Engineer: The target is the TIR-like domain-containing Thoeris protein ThsB from Pseudomonadota: MASIFGAIPAQTAKRRVFFSFHYQNDIWKVNQVRNSWRYNHENTRVSEGFFDGSIWESSRRTGPESLKNLIREGIKNTSVTCVLVGTATYERRWVRFELARSVVKGNGLLAVKINLMGNQQGYVSQEGPNPLDYMGVYNAGGAIRLAEIKAGKWVRYEDYTQAVELPATWIKPHDNNVIRLSRYAGSYCYKTQNGGANFSSWVRQAASDVGR

The starting nanobody, numbered sequentially along its chain, is: QVQLQESGGGLVQAGGSLTLSCAVSGLTSSINAMGWFRQAPGKEREFVAAIFLDDGSTYYTDSVKGRFTISRDNAKNTVFLQMNSLKPEDTAVYYCAANSERRLVYLLREEVYNYWGQGTQVTVSS

In silico complex, binder last:
Amino acid sequence: MASIFGAIPAQTAKRRVFFSFHYQNDIWKVNQVRNSWRYNHENTRVSEGFFDGSIWESSRRTGPESLKNLIREGIKNTSVTCVLVGTATYERRWVRFELARSVVKGNGLLAVKINLMGNQQGYVSQEGPNPLDYMGVYNAGGAIRLAEIKAGKWVRYEDYTQAVELPATWIKPHDNNVIRLSRYAGSYCYKTQNGGANFSSWVRQAASDVGR
Amino acid sequence: QVQLQESGGGLVQAGGSLTLSCAVSGLTSSINAMGWFRQAPGKEREFVAAIFLDDGSTYYTDSVKGRFTISRDNAKNTVFLQMNSLKPEDTAVYYCAANSERRLVYLLREEVYNYWGQGTQVTVSS
Repeated sequence: MASIFGAIPAQTAKRRVFFSFHYQNDIWKVNQVRNSWRYNHENTRVSEGFFDGSIWESSRRTGPESLKNLIREGIKNTSVTCVLVGTATYERRWVRFELARSVVKGNGLLAVKINLMGNQQGYVSQEGPNPLDYMGVYNAGGAIRLAEIKAGKWVRYEDYTQAVELPATWIKPHDNNVIRLSRYAGSYCYKTQNGGANFSSWVRQAASDVGR
Repeated sequence: QVQLQESGGGLVQAGGSLTLSCAVSGLTSSINAMGWFRQAPGKEREFVAAIFLDDGSTYYTDSVKGRFTISRDNAKNTVFLQMNSLKPEDTAVYYCAANSERRLVYLLREEVYNYWGQGTQVTVSS
């Protein structure tokens, strides 16, 4: 019998991934990615995210704090956050908040470009910036805090102003120098890097990067 | 492929300064980061400093912060390590390395660097 410190074969564990995306622009492509990832694995691969806009819109109408709570709940049992990158995803306030909450939760981070996937009519779209390049962390007097790029400048992230605890495996910022979140995450193109075959390994690497 | 050649090593007295250069040649379009590693006698090779070529951001091991500066020329064909306030503990063979990785966590891991120079000896006498 192996010791309790030896390699013990894992029971089949569920992998919970939070998908962050631009709903209006990209929902069709997003559904292709998550459905392909879950195919034949529905009892071990759980996709979280706001794929049905009605619950999201109801919380949005109630107010920003209601929507922040909805997002926090959607992330709370996940281990990896995947932002699916379209043309304008990087500027969306609530994509940025999903990434911020993912850092607070300590999730592995992953960016996957979806612009070269055909939409329902078969058309591709223009590549957009990686949202993880527009979010970052810095050290303010011994406390690590979130930042974002607005109007070409790093500014304090106002939608979550508390100090954060970063994963132990992350190289921490030492000063007001901002480290972009993209420095902690893989970035891939779904079309050109065979996302159909490789998405699960990208998820596994993102989880491994944070010890999950 | 990509070739890296270090120069500028030598003997220097403690407290002195030395500038190492790393010339890059070959097919460089796949390189996203460059770094310096060093190996003292009887020790494992360790990370010293790195620079990302896209935004110029730099990272240093704790023992060299404030004393060493990594930089590059405008043509991006040469990377430099300016070493000031040298100590006998800085004595090592210094290696230039390059990789295609954009992620910070991998800059510290020598095994992810695709290209290496031959090394240049730096000796700091007391």

Analyst: Every structure and binding outcome here is a prediction, with no experimental measurement behind it.

Engineer: Tell me what R103P, in the binder's CDR3, does to affinity for the target.

Analyst: It lowers predicted affinity sharply. Arg103 lies against the target's Arg183, Ala185 and Gly186 and forms a salt bridge with its Asp209. With proline, the binder has no reliable placement. Losing the long, charged side chain may be responsible, as may proline's constraint on the backbone.

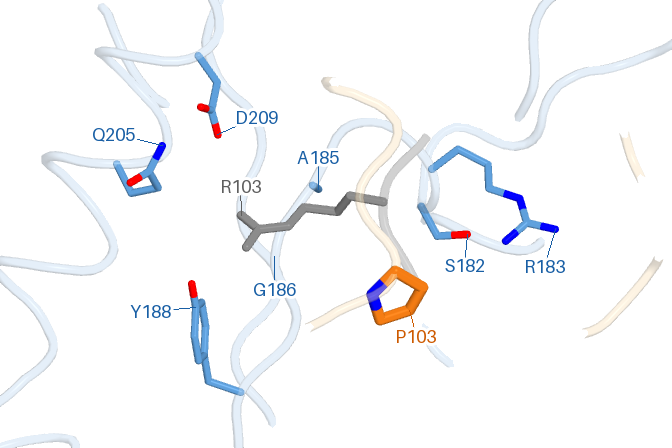
R103P near target Arg183, Ala185, Gly186 and Asp209, with the old side chain gray, the new one orange and target residues blue. These views use one predicted model apiece and draw its polar contacts as dashes; the text goes by what most predictions agree on, which may be fewer bonds.

Engineer: Does V105K, also in CDR3, lose or gain affinity relative to the parent sequence?

Analyst: It gains predicted affinity. Val105 only grazes the target's Thr169, Ile171 and Arg183, whereas lysine reaches Asp209 on a target helix and forms a salt bridge. Trading a little-used side chain for a charge pair probably explains the gain. This design becomes the parent sequence.

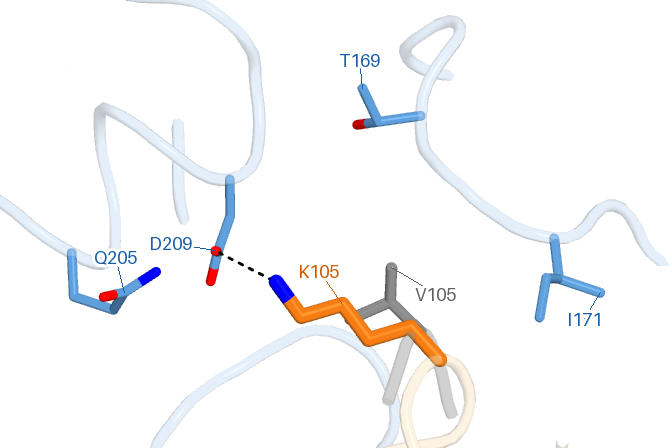
V105K with target Thr169, Ile171, Gln205 and Asp209.

Engineer: Classify R103Y as affinity-enhancing, affinity-reducing or neutral.

Analyst: Strongly affinity-reducing, as modelled. Tyrosine keeps contact with target Ala185, adds contact with Gly186 and hydrogen-bonds to that glycine's backbone, but gives up the salt bridge to Asp209. Elsewhere, binder Arg102 gains a salt bridge to target Asp133 and loses its backbone hydrogen bond to Arg183, while binder Asp55 and Lys65 lose packing against target Arg180 and His174, respectively. The new contacts apparently do not compensate.

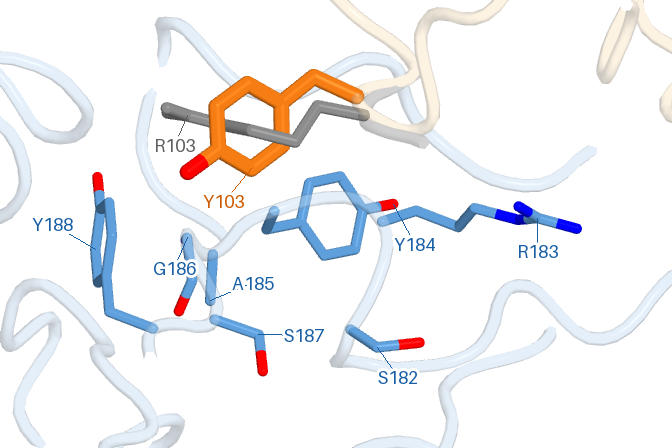
R103Y beside the target stretch from Ser182 to Tyr188.

Engineer: After D54S, in CDR2, does the binder attach better than before?

Analyst: No, it is predicted to attach far less well. Asp54 forms a salt bridge with target Arg183, which the small, neutral serine only brushes. Binder Lys65 also loses its packing against target His174. This suggests that the arginine needs a negative partner here, and that polarity alone is insufficient.

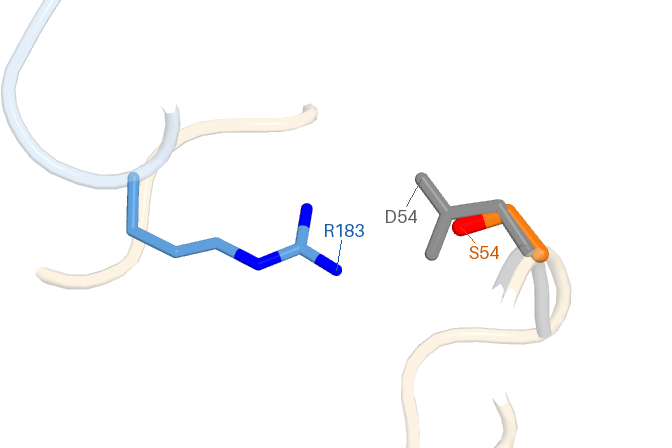
D54S next to target Arg183.

Engineer: Suppose F52L goes into CDR2. What happens to binding?

Analyst: Predicted binding decreases greatly. Phe52 rests against target Arg183, and with leucine no dependable binding arrangement emerges. A flat aromatic ring can interact favorably with arginine's positive charge. Leucine stays hydrophobic but lacks that face, which may be what matters.

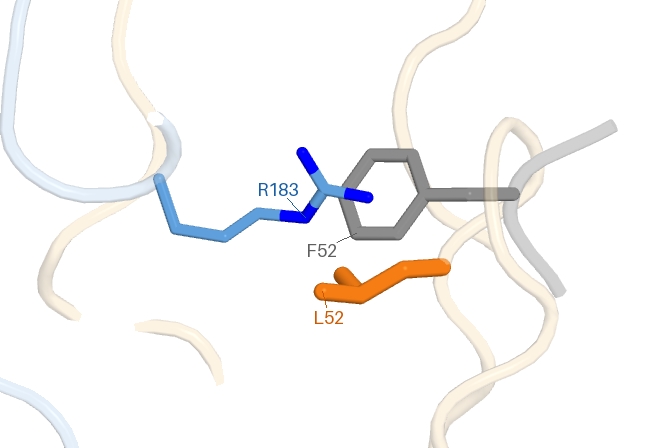
F52L next to target Arg183.

Engineer: Assess whether S57Y, in the same loop, is likely to gain or lose affinity.

Analyst: Likely to gain. Ser57 hardly reaches target Arg183, while tyrosine spreads across the target loop at Asn177, Val178 and Ile179. Binder Tyr59 switches from target Ile179 to Ile171, and binder Lys65 loses its packing against His174. The large ring plausibly covers a partly hydrophobic surface that serine leaves open. The parent sequence now carries V105K+S57Y.

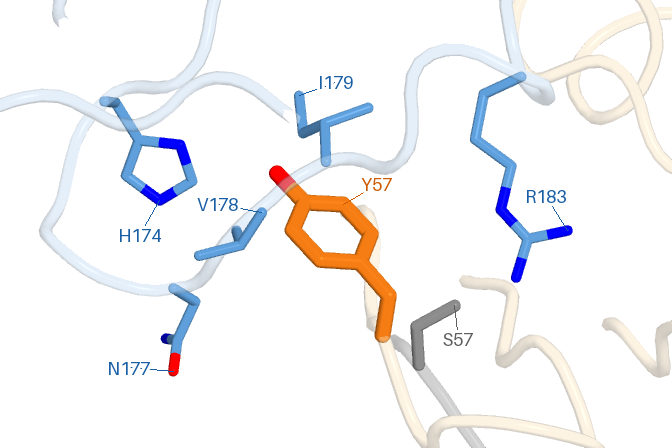
S57Y with target His174, Asn177, Val178, Ile179 and Arg183.

Engineer: What does Y59Q, further along CDR2, do to affinity?

Analyst: It lowers predicted affinity steeply. Tyr59 sits against target Ile171, and the glutamine design cannot be placed on the target with confidence. A flexible, polar amide is probably a poor substitute for a ring beside this hydrophobic side chain.

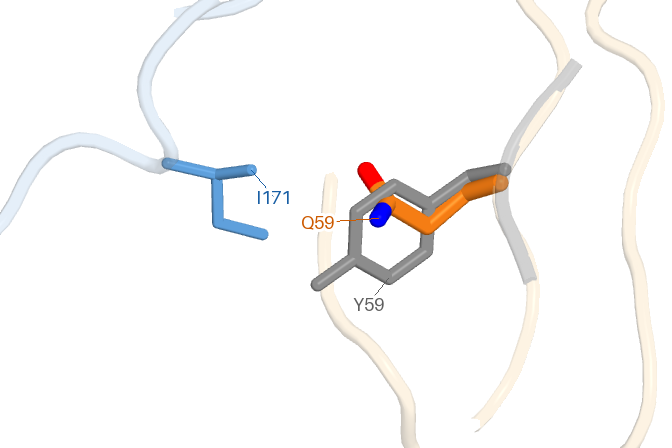
Y59Q near target Ile171, with the variant overlaid on the parent sequence's pose.

Engineer: Does Y57H lose or gain affinity against the parent sequence?

Analyst: It loses a great deal in the prediction. Where Tyr57 covers target Asn177, Val178 and Ile179, histidine makes only glancing contact with Val178. Binder Asp55 also stops packing against target Arg180, and binder Tyr59 leaves Ile171. A smaller, more polar ring seems unable to fill the space or support its neighbors.

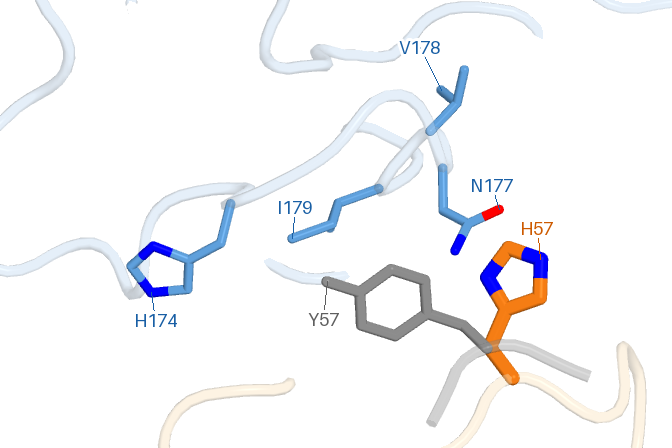
Y57H with target His174, Asn177, Val178 and Ile179.

Engineer: How would you classify L104E, in CDR3?

Analyst: Heavily affinity-reducing, by prediction. Leu104 nestles against target Ile171 and Ile179, and its backbone hydrogen-bonds to that of Arg183. Glutamate leaves the binder without a trustworthy pose. Burying a charge against two isoleucines is likely costly, even with an arginine nearby.

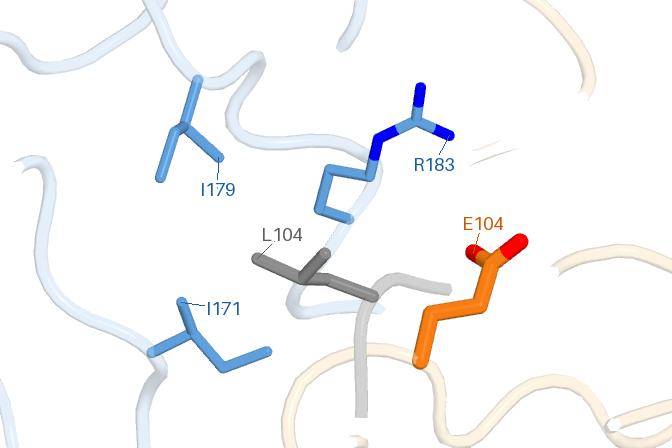
L104E among target Ile171, Ile179 and Arg183.

Engineer: With Tyr57 now present, does R103Y make the binder attach better?

Analyst: No, it is again predicted to attach far less well. In this parent sequence, Arg103 lies against target Arg183 and Ala185, with no salt bridge to Asp209. Tyrosine exchanges the Arg183 contact for packing and a hydrogen bond at the Gly186 backbone. A lost salt bridge therefore cannot account for both tyrosine designs. Arginine's flexibility or overall charge may matter, but the contacts do not settle it.

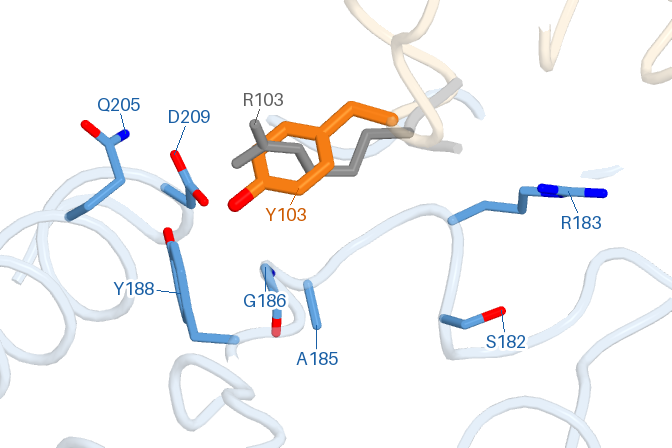
R103Y with target Arg183, Ala185, Gly186, Tyr188 and Asp209.

Engineer: If Y57E is introduced, what happens to binding?

Analyst: Computed binding decreases sharply. Glutamate forms a salt bridge with target Arg183, but tyrosine's coverage of Asn177, Val178 and Ile179 disappears, as does binder Tyr59's contact with target Ile171. That arginine already pairs with binder Asp54 and Asp55, so another acid probably adds less than the ring provides.

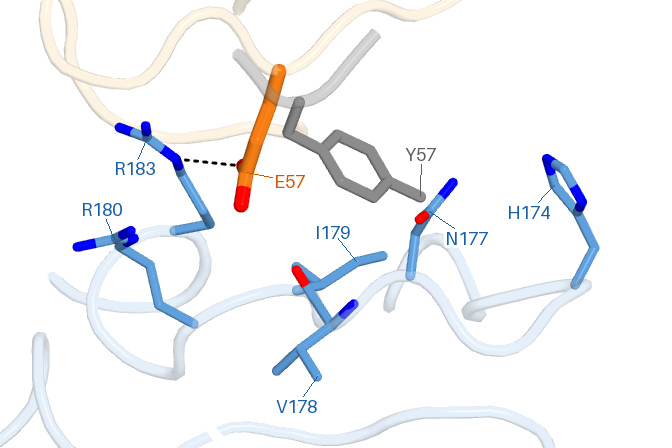
Y57E near target Asn177, Val178, Ile179, Arg180 and Arg183.

Engineer: Is F52G likely to gain or lose affinity?

Analyst: Likely to lose, and by a wide margin. Without the ring, position 52 scarcely meets target Arg183. Binder Asp54 loses its salt bridge to that arginine, and binder Tyr57 loses contact with target Asn177. In CDR3, Arg102 gains a hydrogen bond to target Ser182, and Leu104 settles against Arg183 and Tyr184. Together with the leucine design, this suggests that Phe52 helps hold the arginine in position for its partners.

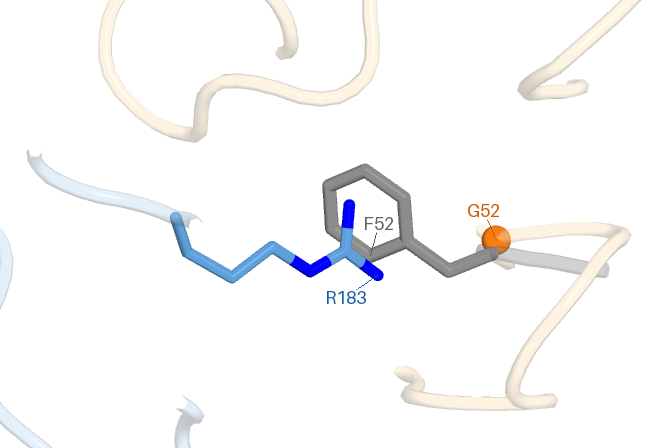
F52G next to target Arg183.

Engineer: Tell me what K105Y does to affinity.

Analyst: It lowers predicted affinity. Lys105's salt bridge with target Asp209 goes, and tyrosine makes only a faint contact with target Ile171. The ring appears to add bulk without finding a useful surface to cover.

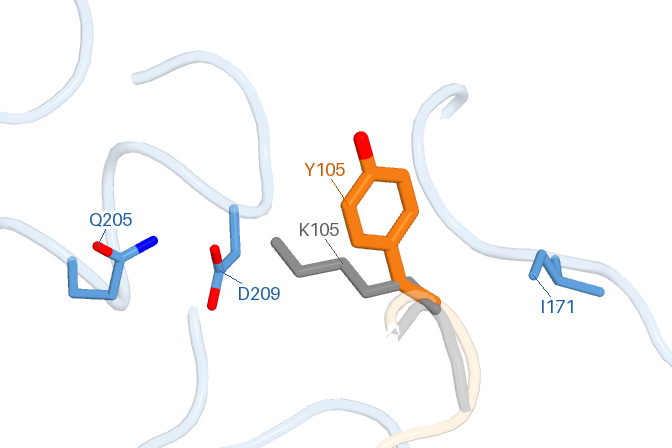
K105Y with target Ile171, Gln205 and Asp209.

Engineer: Does K105G lose or gain relative to the parent sequence?

Analyst: Neither, as predicted affinity is about the same. The Asp209 salt bridge is lost, but the binder shifts, and Gly105 forms backbone-to-backbone hydrogen bonds with target Ile171 and Arg183. Binder Tyr57 leaves Val178, lies against His174 and hydrogen-bonds to the target backbone at Lys172 and His174. Binder Asp55 loses both its packing and its salt bridge with target Arg180. Glycine seems to allow a different, comparable fit, so the lysine is not indispensable. The parent sequence keeps Lys105.

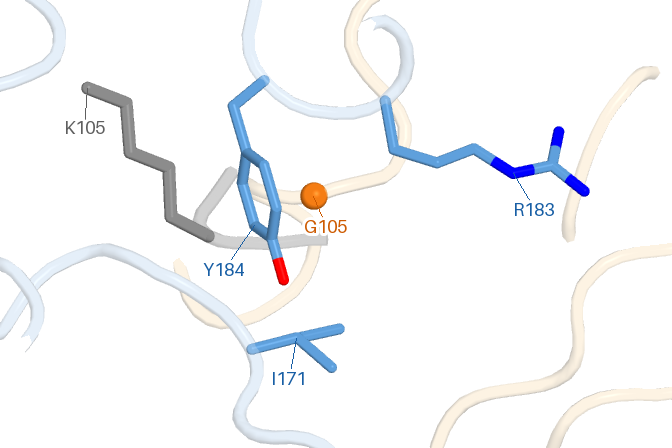
K105G near target Ile171, Arg183 and Tyr184, with the parent binder overlaid on the variant's pose.

Engineer: Classify D55G, in CDR2, by its effect on affinity.

Analyst: Markedly affinity-reducing in the prediction. Asp55 leans against target Arg180 and forms salt bridges with both Arg180 and Arg183. Glycine keeps no stable contact with the target. Binder Leu104 gains packing against target Arg183 and Tyr184, but that apparently cannot replace an acid serving two positive charges.

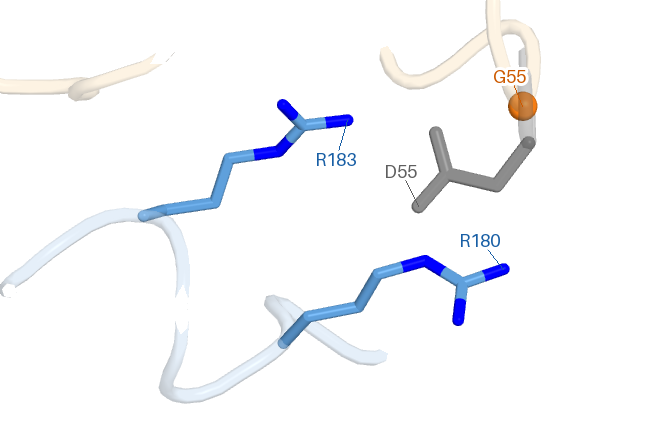
D55G with target Arg180 and Arg183.

Engineer: After K105H, does the binder attach better than before?

Analyst: No, it is predicted to attach less well. The salt bridge to target Asp209 is lost, and histidine only skims target Ile171. Shorter than lysine and mostly uncharged at neutral pH, it seems, like tyrosine, to provide neither the charge pair nor the close backbone approach that glycine allows.

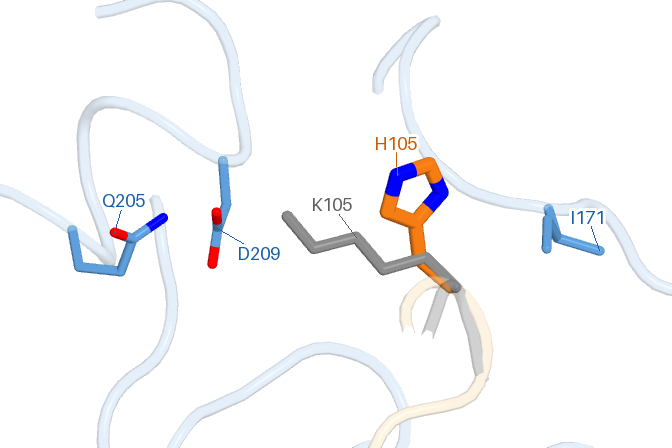
K105H with target Ile171, Gln205 and Asp209.

Engineer: Which design comes out best overall?

Analyst: The one carrying V105K+S57Y. It is predicted to bind far better than the starting nanobody, with moderate confidence in the modelled interface. Its sequence is: QVQLQESGGGLVQAGGSLTLSCAVSGLTSSINAMGWFRQAPGKEREFVAAIFLDDGYTYYTDSVKGRFTISRDNAKNTVFLQMNSLKPEDTAVYYCAANSERRLKYLLREEVYNYWGQGTQVTVSS

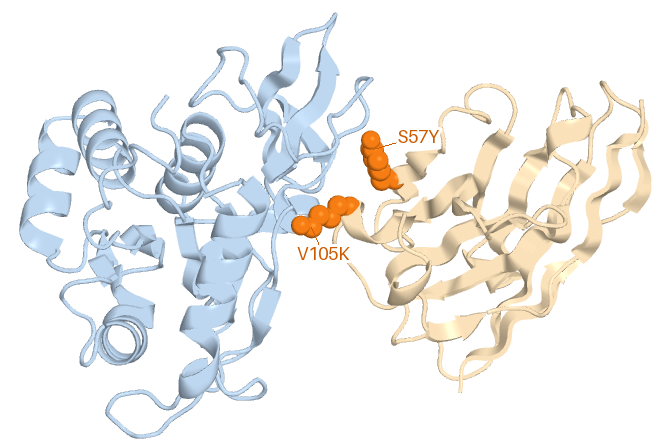
The whole final complex, with the target pale blue, the binder pale orange and the side chains changed by V105K+S57Y as orange spheres.

Engineer: What does this target want from a binder?

Analyst: The predictions favor a binder built around the target's Arg183, with an aromatic ring at binder position 52 and acids at 54 and 55, the latter also reaching target Arg180. They favor hydrophobic cover for the neighboring target surface: Tyr57 over Asn177, Val178 and Ile179, Tyr59 against Ile171, and Leu104 against both isoleucines. Binder Arg102 and Leu108 also contact Arg183 and Ile171, respectively, though no mutation tests them.

Position 103 does best as arginine. Position 105 favors lysine paired with target Asp209, with glycine a comparable alternative in a shifted pose. The predictions argue against removing either acid or the Phe52 ring, putting smaller polar or charged side chains at 57, 59 or 104, placing proline or tyrosine at 103, and placing tyrosine or histidine at 105.